Researcher: How does a nanobody grip a site where greasy helix side chains lie among acidic and basic ones? The target is a (2Fe-2S) ferredoxin domain-containing protein from Pontibacter.

Target: MSKSFNTPDKVIYVCTGSKCKKKGGKDLGKMFRGMIKELGLKGQVEVVKTDCTDRCDYAPVICMQPDNFWVAQTDEAKAKEAFETHVLRATPKEEPR

Starting nanobody: QVQLVESGGGVVQPGRSLRLSCAASGFTSGLPYMGWYRQAPGKQRELVARIYILSGSTNYADSVKGRFTISRDNSKNTMYLQMNSLKPEDTAVYYCAAREVSTYDNAKRYWGQGTQVTVSS

Predicted complex (target, then binder):
């Protein structure tokens, strides 16, 4: 018998190492989980907290996967824009010319 | 049933202003963005302005930057396009567009029926 677990389509890594946590990494995680709930994306998008990513001078740091898009010195505006672009696929590539 | 309803079009003289509205209904979740497109006779439909729902970030076609402003009502799924300093080149049918929330590139896009804007002397 094989074991399995739910896998999301997208993952948001949020650094909660001490400097990132101090600069609001924990609040970013809460914000993302709130947006996921409000948009009906539970099970499809997952927030994963990480320990130090060796980028403390750039805190707070997040990463959007699978796009491998990293954001430094992340505030709410940057976080929402990254979410819209890399999680929600709100890219203009499908727009009419 | 999903609906986008435009309003506010009309005939105006060059240099005047119009304000378009787009009311969205029938969506079961939030929208990643909404936008305005336009199509002049014999031309391809083009993006005019876009607003991202969560961030509030905006994007404009170069031809309308500084003259047009997209906005939305925080309490409603209603989007506006303020069109100032109108030129004859802005004459077109203006369409509201929206896309459903999705993690995939295949999210369905919806269009309104369009509202005519005519700028002539």
């Amino acid at each position: 018998m094989s074991k399995s677990f739910n896998t999301p389509d997208k993952v948001i890594y949020v650094c909660t190492g001490s400097k990132c946590k101090k600069k609001g990494g924990k609040d970013l995680g809460k914000m993302f989980r709130g947006m996921i709930k409000e948009l009906g994306l539970k099970g499809q998008v997952e927030v994963v907290k990480t320990d130090c990513t060796d980028r403390c001078d750039y805190a707070p740091v997040i990463c959007m996967q699978p796009d491998n898009f990293w954001v430094a010195q992340t505030d709410e505006a940057k976080a929402k824009e990254a979410f819209e672009t890399h999680v929600l696929r709100a890219t203009p590539k499908e727009e009419p010319r | 049933q999903v609906q986008l309803v435009e309003s506010g079009g009309g005939v105006v003289q060059p240099g005047r202003s119009l304000r378009l509205s787009c009311a969205a209904s029938g969506f079961t979740s939030g929208l990643p963005y909404m936008g305005w497109y336009r199509q002049a006779p014999g031309k391809q439909r083009e993006l005019v302005a876009r607003i991202y729902i969560l961030s509030g970030s905006t994007n404009y076609a170069d031809s309308v930057k500084g003259r047009f402003t997209i906005s939305r009502d925080n309490s409603k799924n209603t989007m506006y396009l303020q069109m100032n300093s109108l030129k004859p080149e802005d004459t077109a049918v203006y369409y509201c567009a929206a896309r459903e929330v999705s993690t995939y590139d295949n999210a369905k896009r919806y269009w309104g029926q369009g509202t005519q804007v005519t700028v002539s002397s």

Modeller: It must cover hydrocarbon without burying unpartnered charges. All structures and binding effects here come from evaluating computer-built interfaces, not from measurement. Numbering is sequential along each chain, and mutations are always the binder's. Each mutant is compared with the best design so far, and carried forward only if better.

Researcher: Could Ile53Val+Ser57Pro weaken the interaction?

Modeller: Yes, it is predicted to. In CDR2, Ile53's backbone hydrogen-bonds to target Glu84, while Ser57 has no steady partner. Proline might distort the loop, but the mutant cannot be placed reliably.

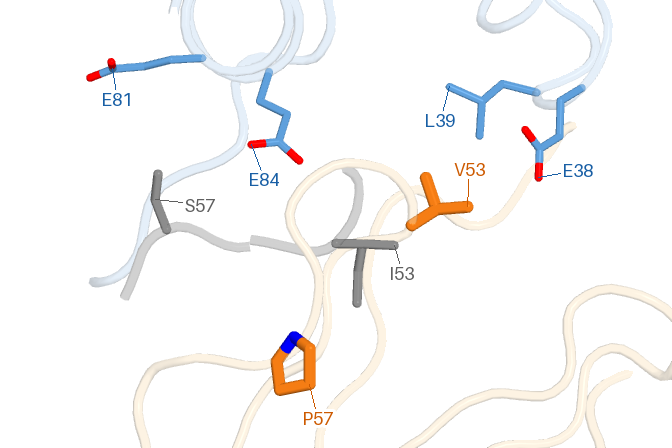
Ile53Val+Ser57Pro near target Glu81 and Glu84, with old side chains gray, new ones orange and target residues blue. Each close-up shows one of several predicted models, with close polar atoms joined by dashes; the discussion ignores those that don't recur across predictions.

Researcher: Which direction does binding move with Tyr33Arg+Val101Met?

Modeller: Downward, in the prediction. CDR1's Tyr33 rests on target Ala90 and hydrogen-bonds to Glu95; CDR3's Val101 meets target Leu39 and Leu41. Flexible replacements may fit less snugly, though their positions are uncertain.

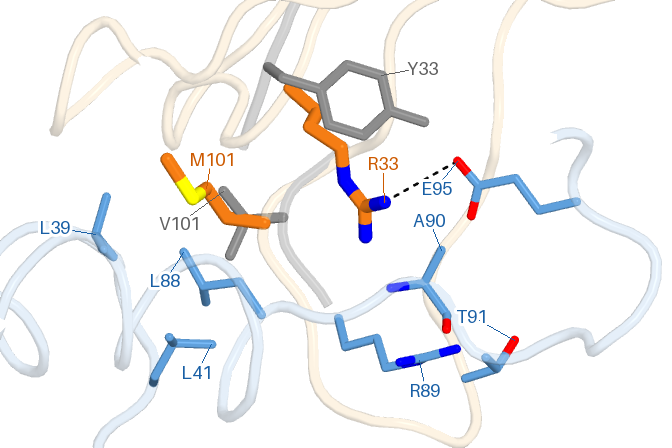
Tyr33Arg+Val101Met with target Leu39, Leu41, Ala90 and Glu95.

Researcher: Should Tyr52Glu+Leu54Ile+Thr103Leu be avoided?

Modeller: Yes, predicted binding drops. CDR2's Tyr52 and Leu54 lie against target Glu84, and CDR3's Thr103 hydrogen-bonds to target Asp9. No dependable structure emerges, but glutamate could repel Glu84, and leucine lacks threonine's hydroxyl.

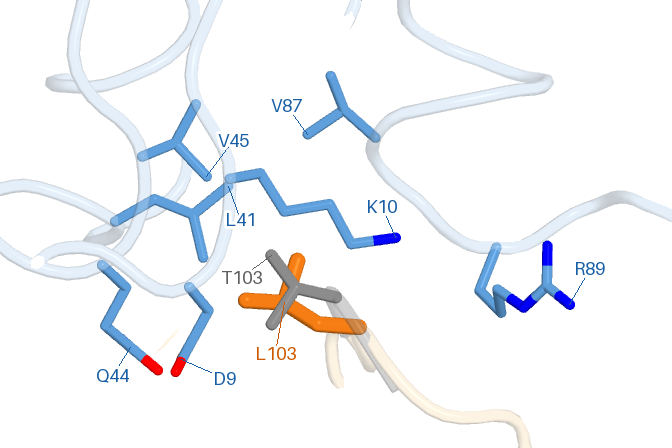
Thr103Leu with target Asp9 and Lys10.

Researcher: What's the binding outcome of Tyr33Phe+Leu54Thr?

Modeller: A predicted reduction. Phenylalanine lacks the hydroxyl for target Glu95, and threonine offers less hydrocarbon to target Met35 and Phe83, where Leu54 nestles. With the new geometry unresolved, either could matter.

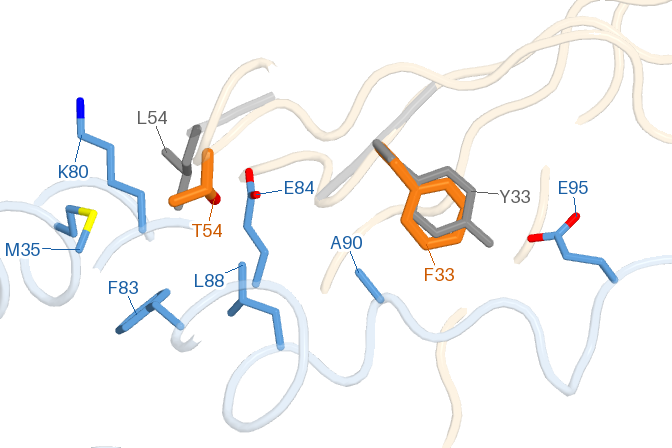
Tyr33Phe+Leu54Thr overlaid on the earlier pose, with target Met35, Phe83 and Glu95.

Researcher: Does Tyr33His+Asp105Asn raise, lower or preserve binding?

Modeller: It lowers computed binding. Asparagine removes the charge behind CDR3's salt bridge to target Arg89, and histidine may fall short of target Glu95. Their actual contacts are unclear.

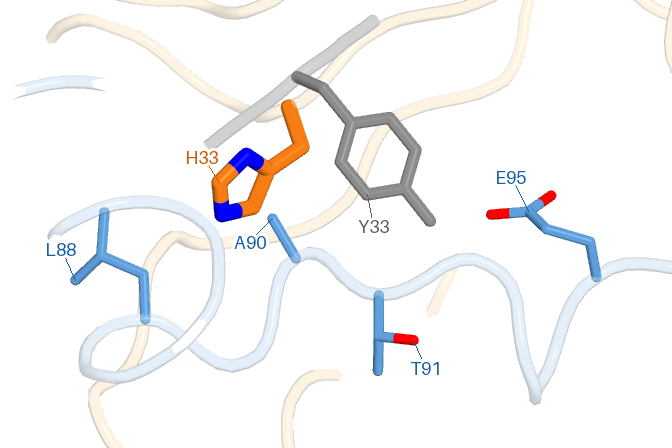
Tyr33His overlaid on the earlier pose, with target Ala90 and Glu95.

Researcher: How does Pro32Ile+Tyr104Phe alter the interaction?

Modeller: The modelled interaction is diminished. CDR1's Pro32 leans on target Leu88, and CDR3's Tyr104 hydrogen-bonds to target Asp9. Added bulk or the missing hydroxyl might hurt; no reliable structure says which.

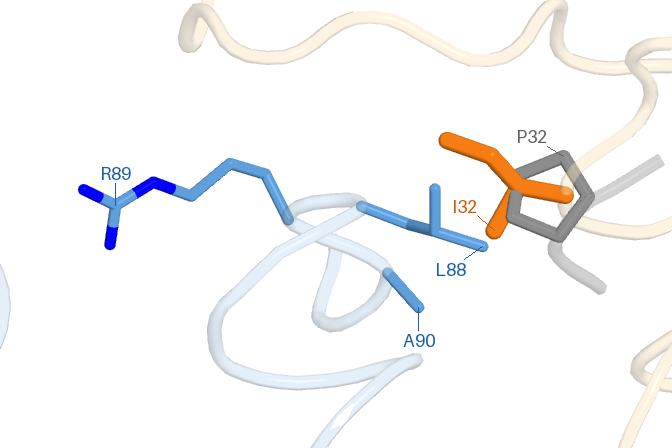
Pro32Ile with target Leu88, Arg89 and Ala90.

Researcher: Could Ile53Glu+Tyr104Phe weaken the interaction?

Modeller: Yes, weakening is expected. The same hydroxyl goes, and an acid arrives where the binder's backbone meets target Glu84. Repulsion is plausible, although the placement is doubtful.

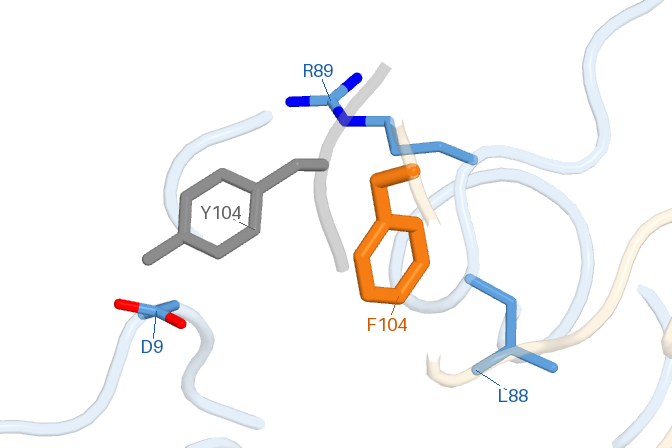
Tyr104Phe overlaid on the earlier pose, with target Asp9.

Researcher: Which way does binding move with Tyr33Asn+Ser102Ile?

Modeller: Downward, as modelled. The ring covering target Ala90 disappears, and CDR3's Ser102, which only grazes target Val87, Leu88 and Arg89, grows bulkier. Without a settled structure, lost packing and crowding remain guesses.

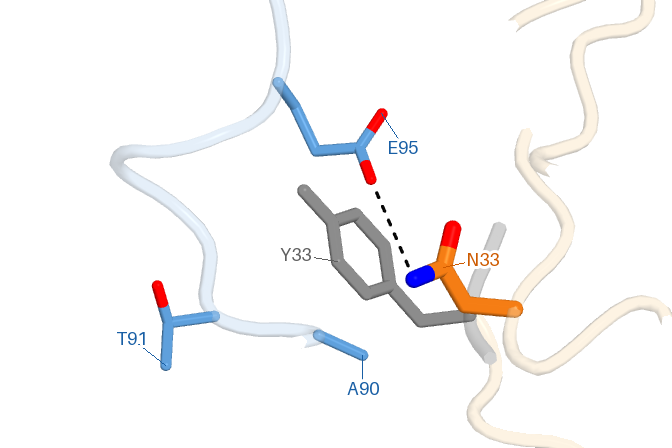
Tyr33Asn with target Ala90, Thr91 and Glu95.

Researcher: Should Arg50Leu+Ser57Tyr be avoided?

Modeller: Yes, computed binding falls. CDR2's Arg50 touches target Pro92, in an acidic loop that may prefer a positive neighbour. Where the new leucine and tyrosine sit is uncertain.

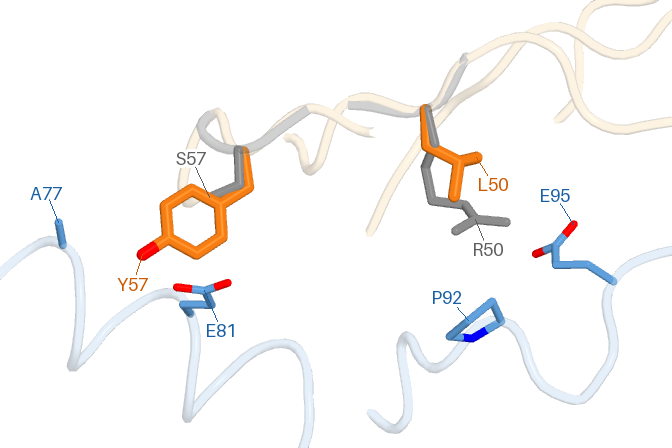
Arg50Leu+Ser57Tyr overlaid on the earlier pose, with target Glu81, Pro92 and Glu95.

Researcher: What's the outcome of Ser55Lys+Ser102Ile+Arg109His?

Modeller: A reduction in predicted binding. CDR2's Ser55 hydrogen-bonds to target Glu84 through backbone and side chain; CDR3's Arg109 pairs with target Glu95. Lysine may be too long for serine's role, but the mutant's arrangement is undetermined.

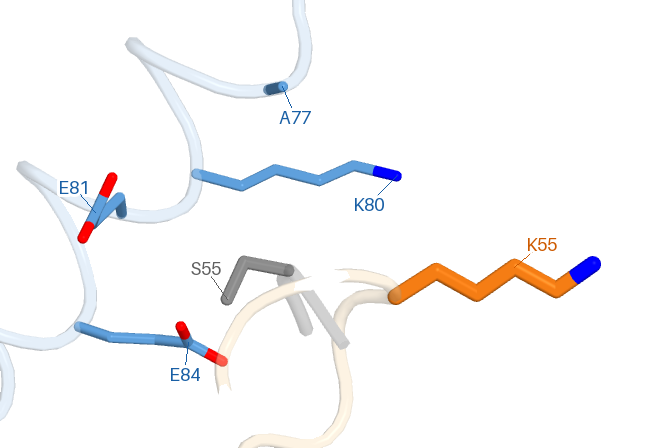
Ser55Lys overlaid on the earlier pose, with target Lys80 and Glu84.

Researcher: Does Pro32Ala+Arg109Ile raise, lower or preserve binding?

Modeller: It raises predicted binding, giving a new best design so far. Ala32 only brushes the target, and Ile109 gives up the salt bridge to target Glu95, so local contacts don't explain it. Binder Ser57 gains a hydrogen bond to target Glu81, perhaps as the loops resettle.

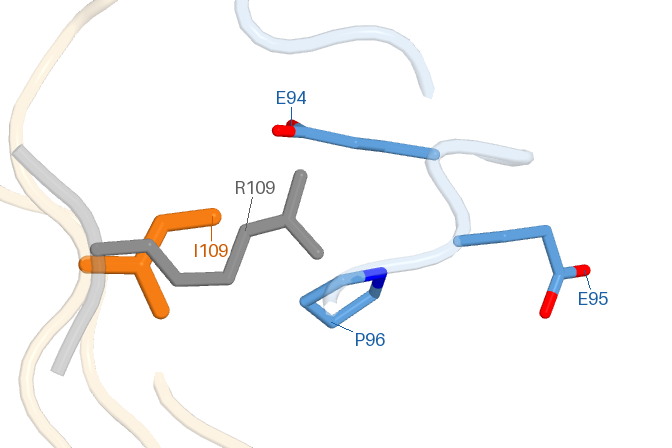
Arg109Ile with target Glu94, Glu95 and Pro96.

Researcher: How does Val101Trp+Thr103Leu+Asp105Gln alter that design's interaction?

Modeller: It is predicted to diminish. The side chains bonding to target Asp9 and Arg89 go, and tryptophan may overfill valine's place among target Leu39, Leu41 and Leu88. New contacts cannot be assigned.

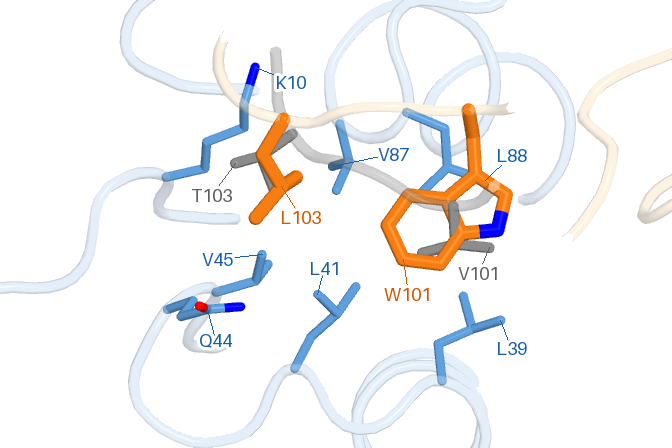
Val101Trp+Thr103Leu with target Lys10, Leu39, Leu41 and Leu88.

Researcher: Could Asn59Phe+Asp105Ala weaken the interaction?

Modeller: Unlikely; it is expected to strengthen it, and both mutations carry forward. CDR2's Asn59 skims target Pro92, whereas phenylalanine lies against target Glu95. That glutamate also gains a salt bridge from binder Arg50 and a hydrogen bond from binder Tyr52. These gains may outweigh losing Asp105's bridge to target Arg89.

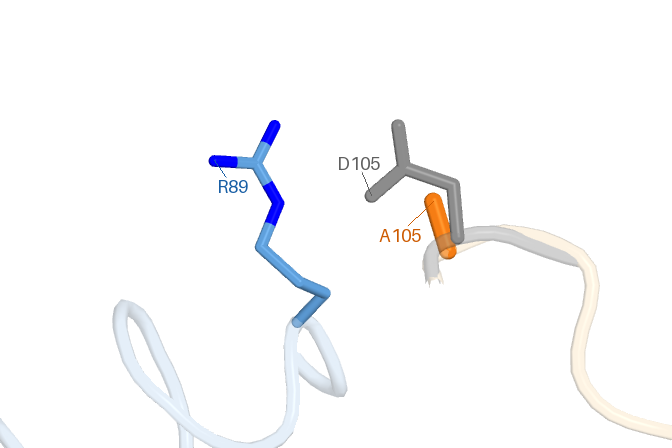
Asp105Ala with target Arg89.

Researcher: Which direction does binding move with Tyr52Lys+Ile53Tyr+Ser57His?

Modeller: Sharply downward, in the prediction. Tyr52 now contacts target Glu84, Ala90, Thr91 and Arg97, besides bonding to Glu95. Lysine probably cannot replace that ring, and Ser57's bond to target Glu81 is also at risk. The mutant has no trustworthy placement.

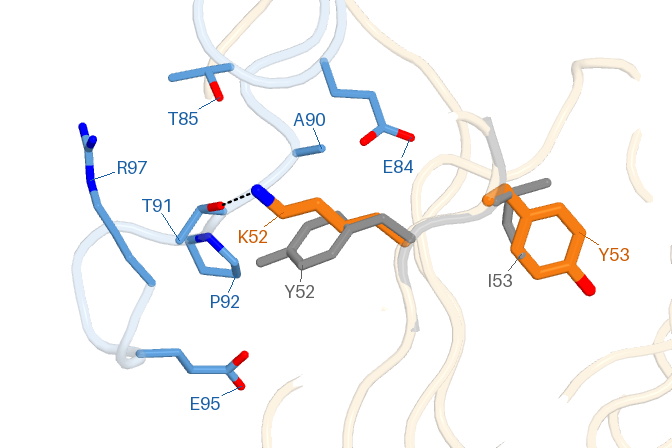
Tyr52Lys+Ile53Tyr with target Glu84, Ala90 and Glu95.

Researcher: Should Arg50Asn+Tyr52Trp+Ala105Val be avoided?

Modeller: Yes, modelled binding drops steeply. Target Glu95 loses both Arg50's charge and Tyr52's hydroxyl, a plausible cause, though the resulting complex is poorly defined.

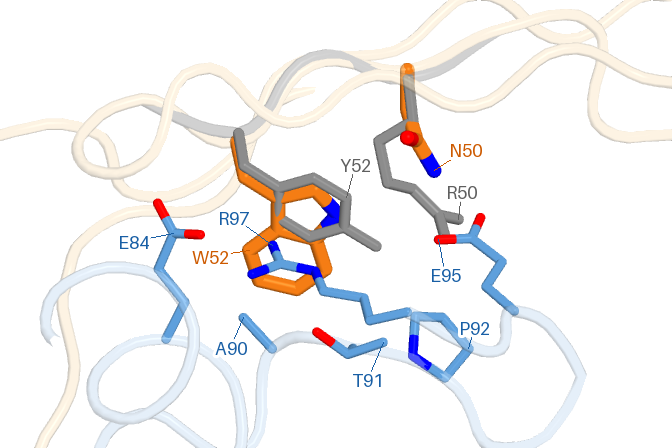
Arg50Asn+Tyr52Trp overlaid on the earlier pose, with target Pro92 and Glu95.

Researcher: What's the binding outcome of Tyr52Phe+Phe59Ser+Ala105Gly?

Modeller: A large predicted reduction. Tyr52's hydroxyl and Phe59's ring, both partners of target Glu95, are removed, and glycine may loosen CDR3. The structure is too uncertain to apportion blame.

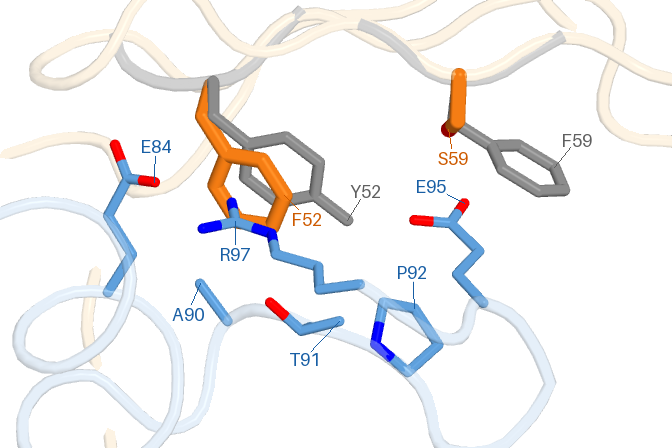
Tyr52Phe+Phe59Ser overlaid on the earlier pose, with target Ala90 and Glu95.

Researcher: Does Tyr33Trp+Tyr104Trp raise, lower or preserve binding?

Modeller: It lowers predicted binding. Trp33 keeps the packing against target Ala90 and adds a hydrogen bond to its backbone, while Trp104, like the tyrosine, hardly reaches target Asp9. These contacts don't explain the decline.

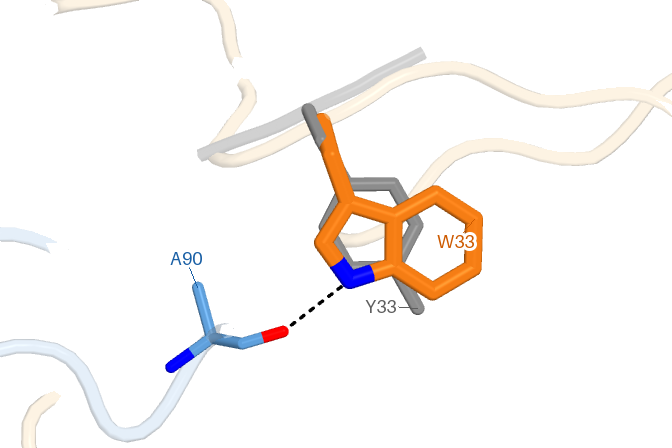
Tyr33Trp with target Ala90.

Researcher: How does Ser57Arg+Tyr104Ser+Ala105Asp alter the interaction?

Modeller: The modelled interaction is enhanced, and all three are kept. Where serine bonds only to target Glu81, the long, positive Arg57 lies along it, forms a salt bridge with Glu84 and hydrogen-bonds to Thr91. Asp105 restores the bridge to target Arg89, while Ser104 stays peripheral. Binder Tyr52 trades some packing for a bond to target Ala90's backbone. Charge pairing probably helps, but no mutation's share is isolated.

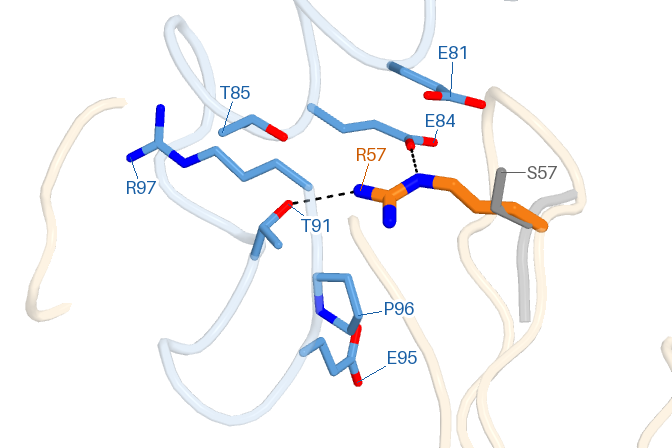
Ser57Arg with target Glu81, Glu84 and Thr91.

Researcher: Which design ranks highest overall?

Modeller: The one carrying Pro32Ala+Ser57Arg+Asn59Phe+Tyr104Ser+Arg109Ile. Its predicted binding is far better than the start's, with moderate confidence in the interface.

Final nanobody: QVQLVESGGGVVQPGRSLRLSCAASGFTSGLAYMGWYRQAPGKQRELVARIYILSGRTFYADSVKGRFTISRDNSKNTMYLQMNSLKPEDTAVYYCAAREVSTSDNAKIYWGQGTQVTVSS

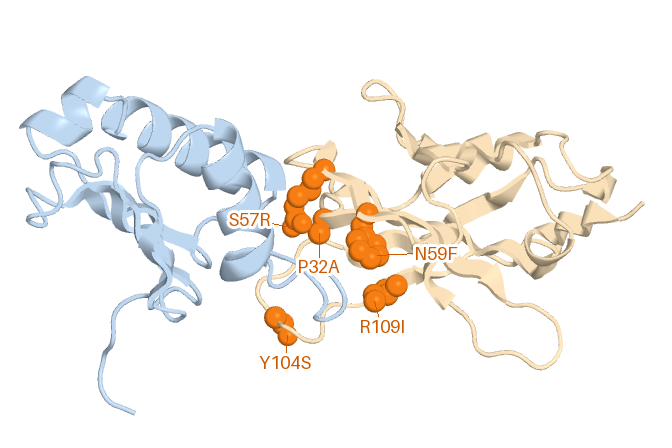
The final complex, target pale blue and binder pale orange, with side chains that differ from the start as orange spheres.

Researcher: What does this target want from a binder?

Modeller: The predictions favor a CDR2 that complements the target's acids: Arg50 for Glu94 and Glu95, Arg57 and a small, polar Ser55 for Glu84, and aromatic Tyr52 and Phe59 around Glu95. They favor hydrophobic cover too, with Tyr33 on target Ala90, Leu54 on target Leu39 and Phe83, and Val101 on target Leu39 and Leu41. In CDR3, Thr103 offers a hydroxyl to target Asp9, and Asp105 pairs with target Arg89, although one improved mutant does without that bridge.

They disfavor replacing Tyr33 or Tyr52, even with other aromatics, enlarging Val101, or adding acids near target Glu84. Because every mutant combines mutations, these preferences for individual positions remain inferences.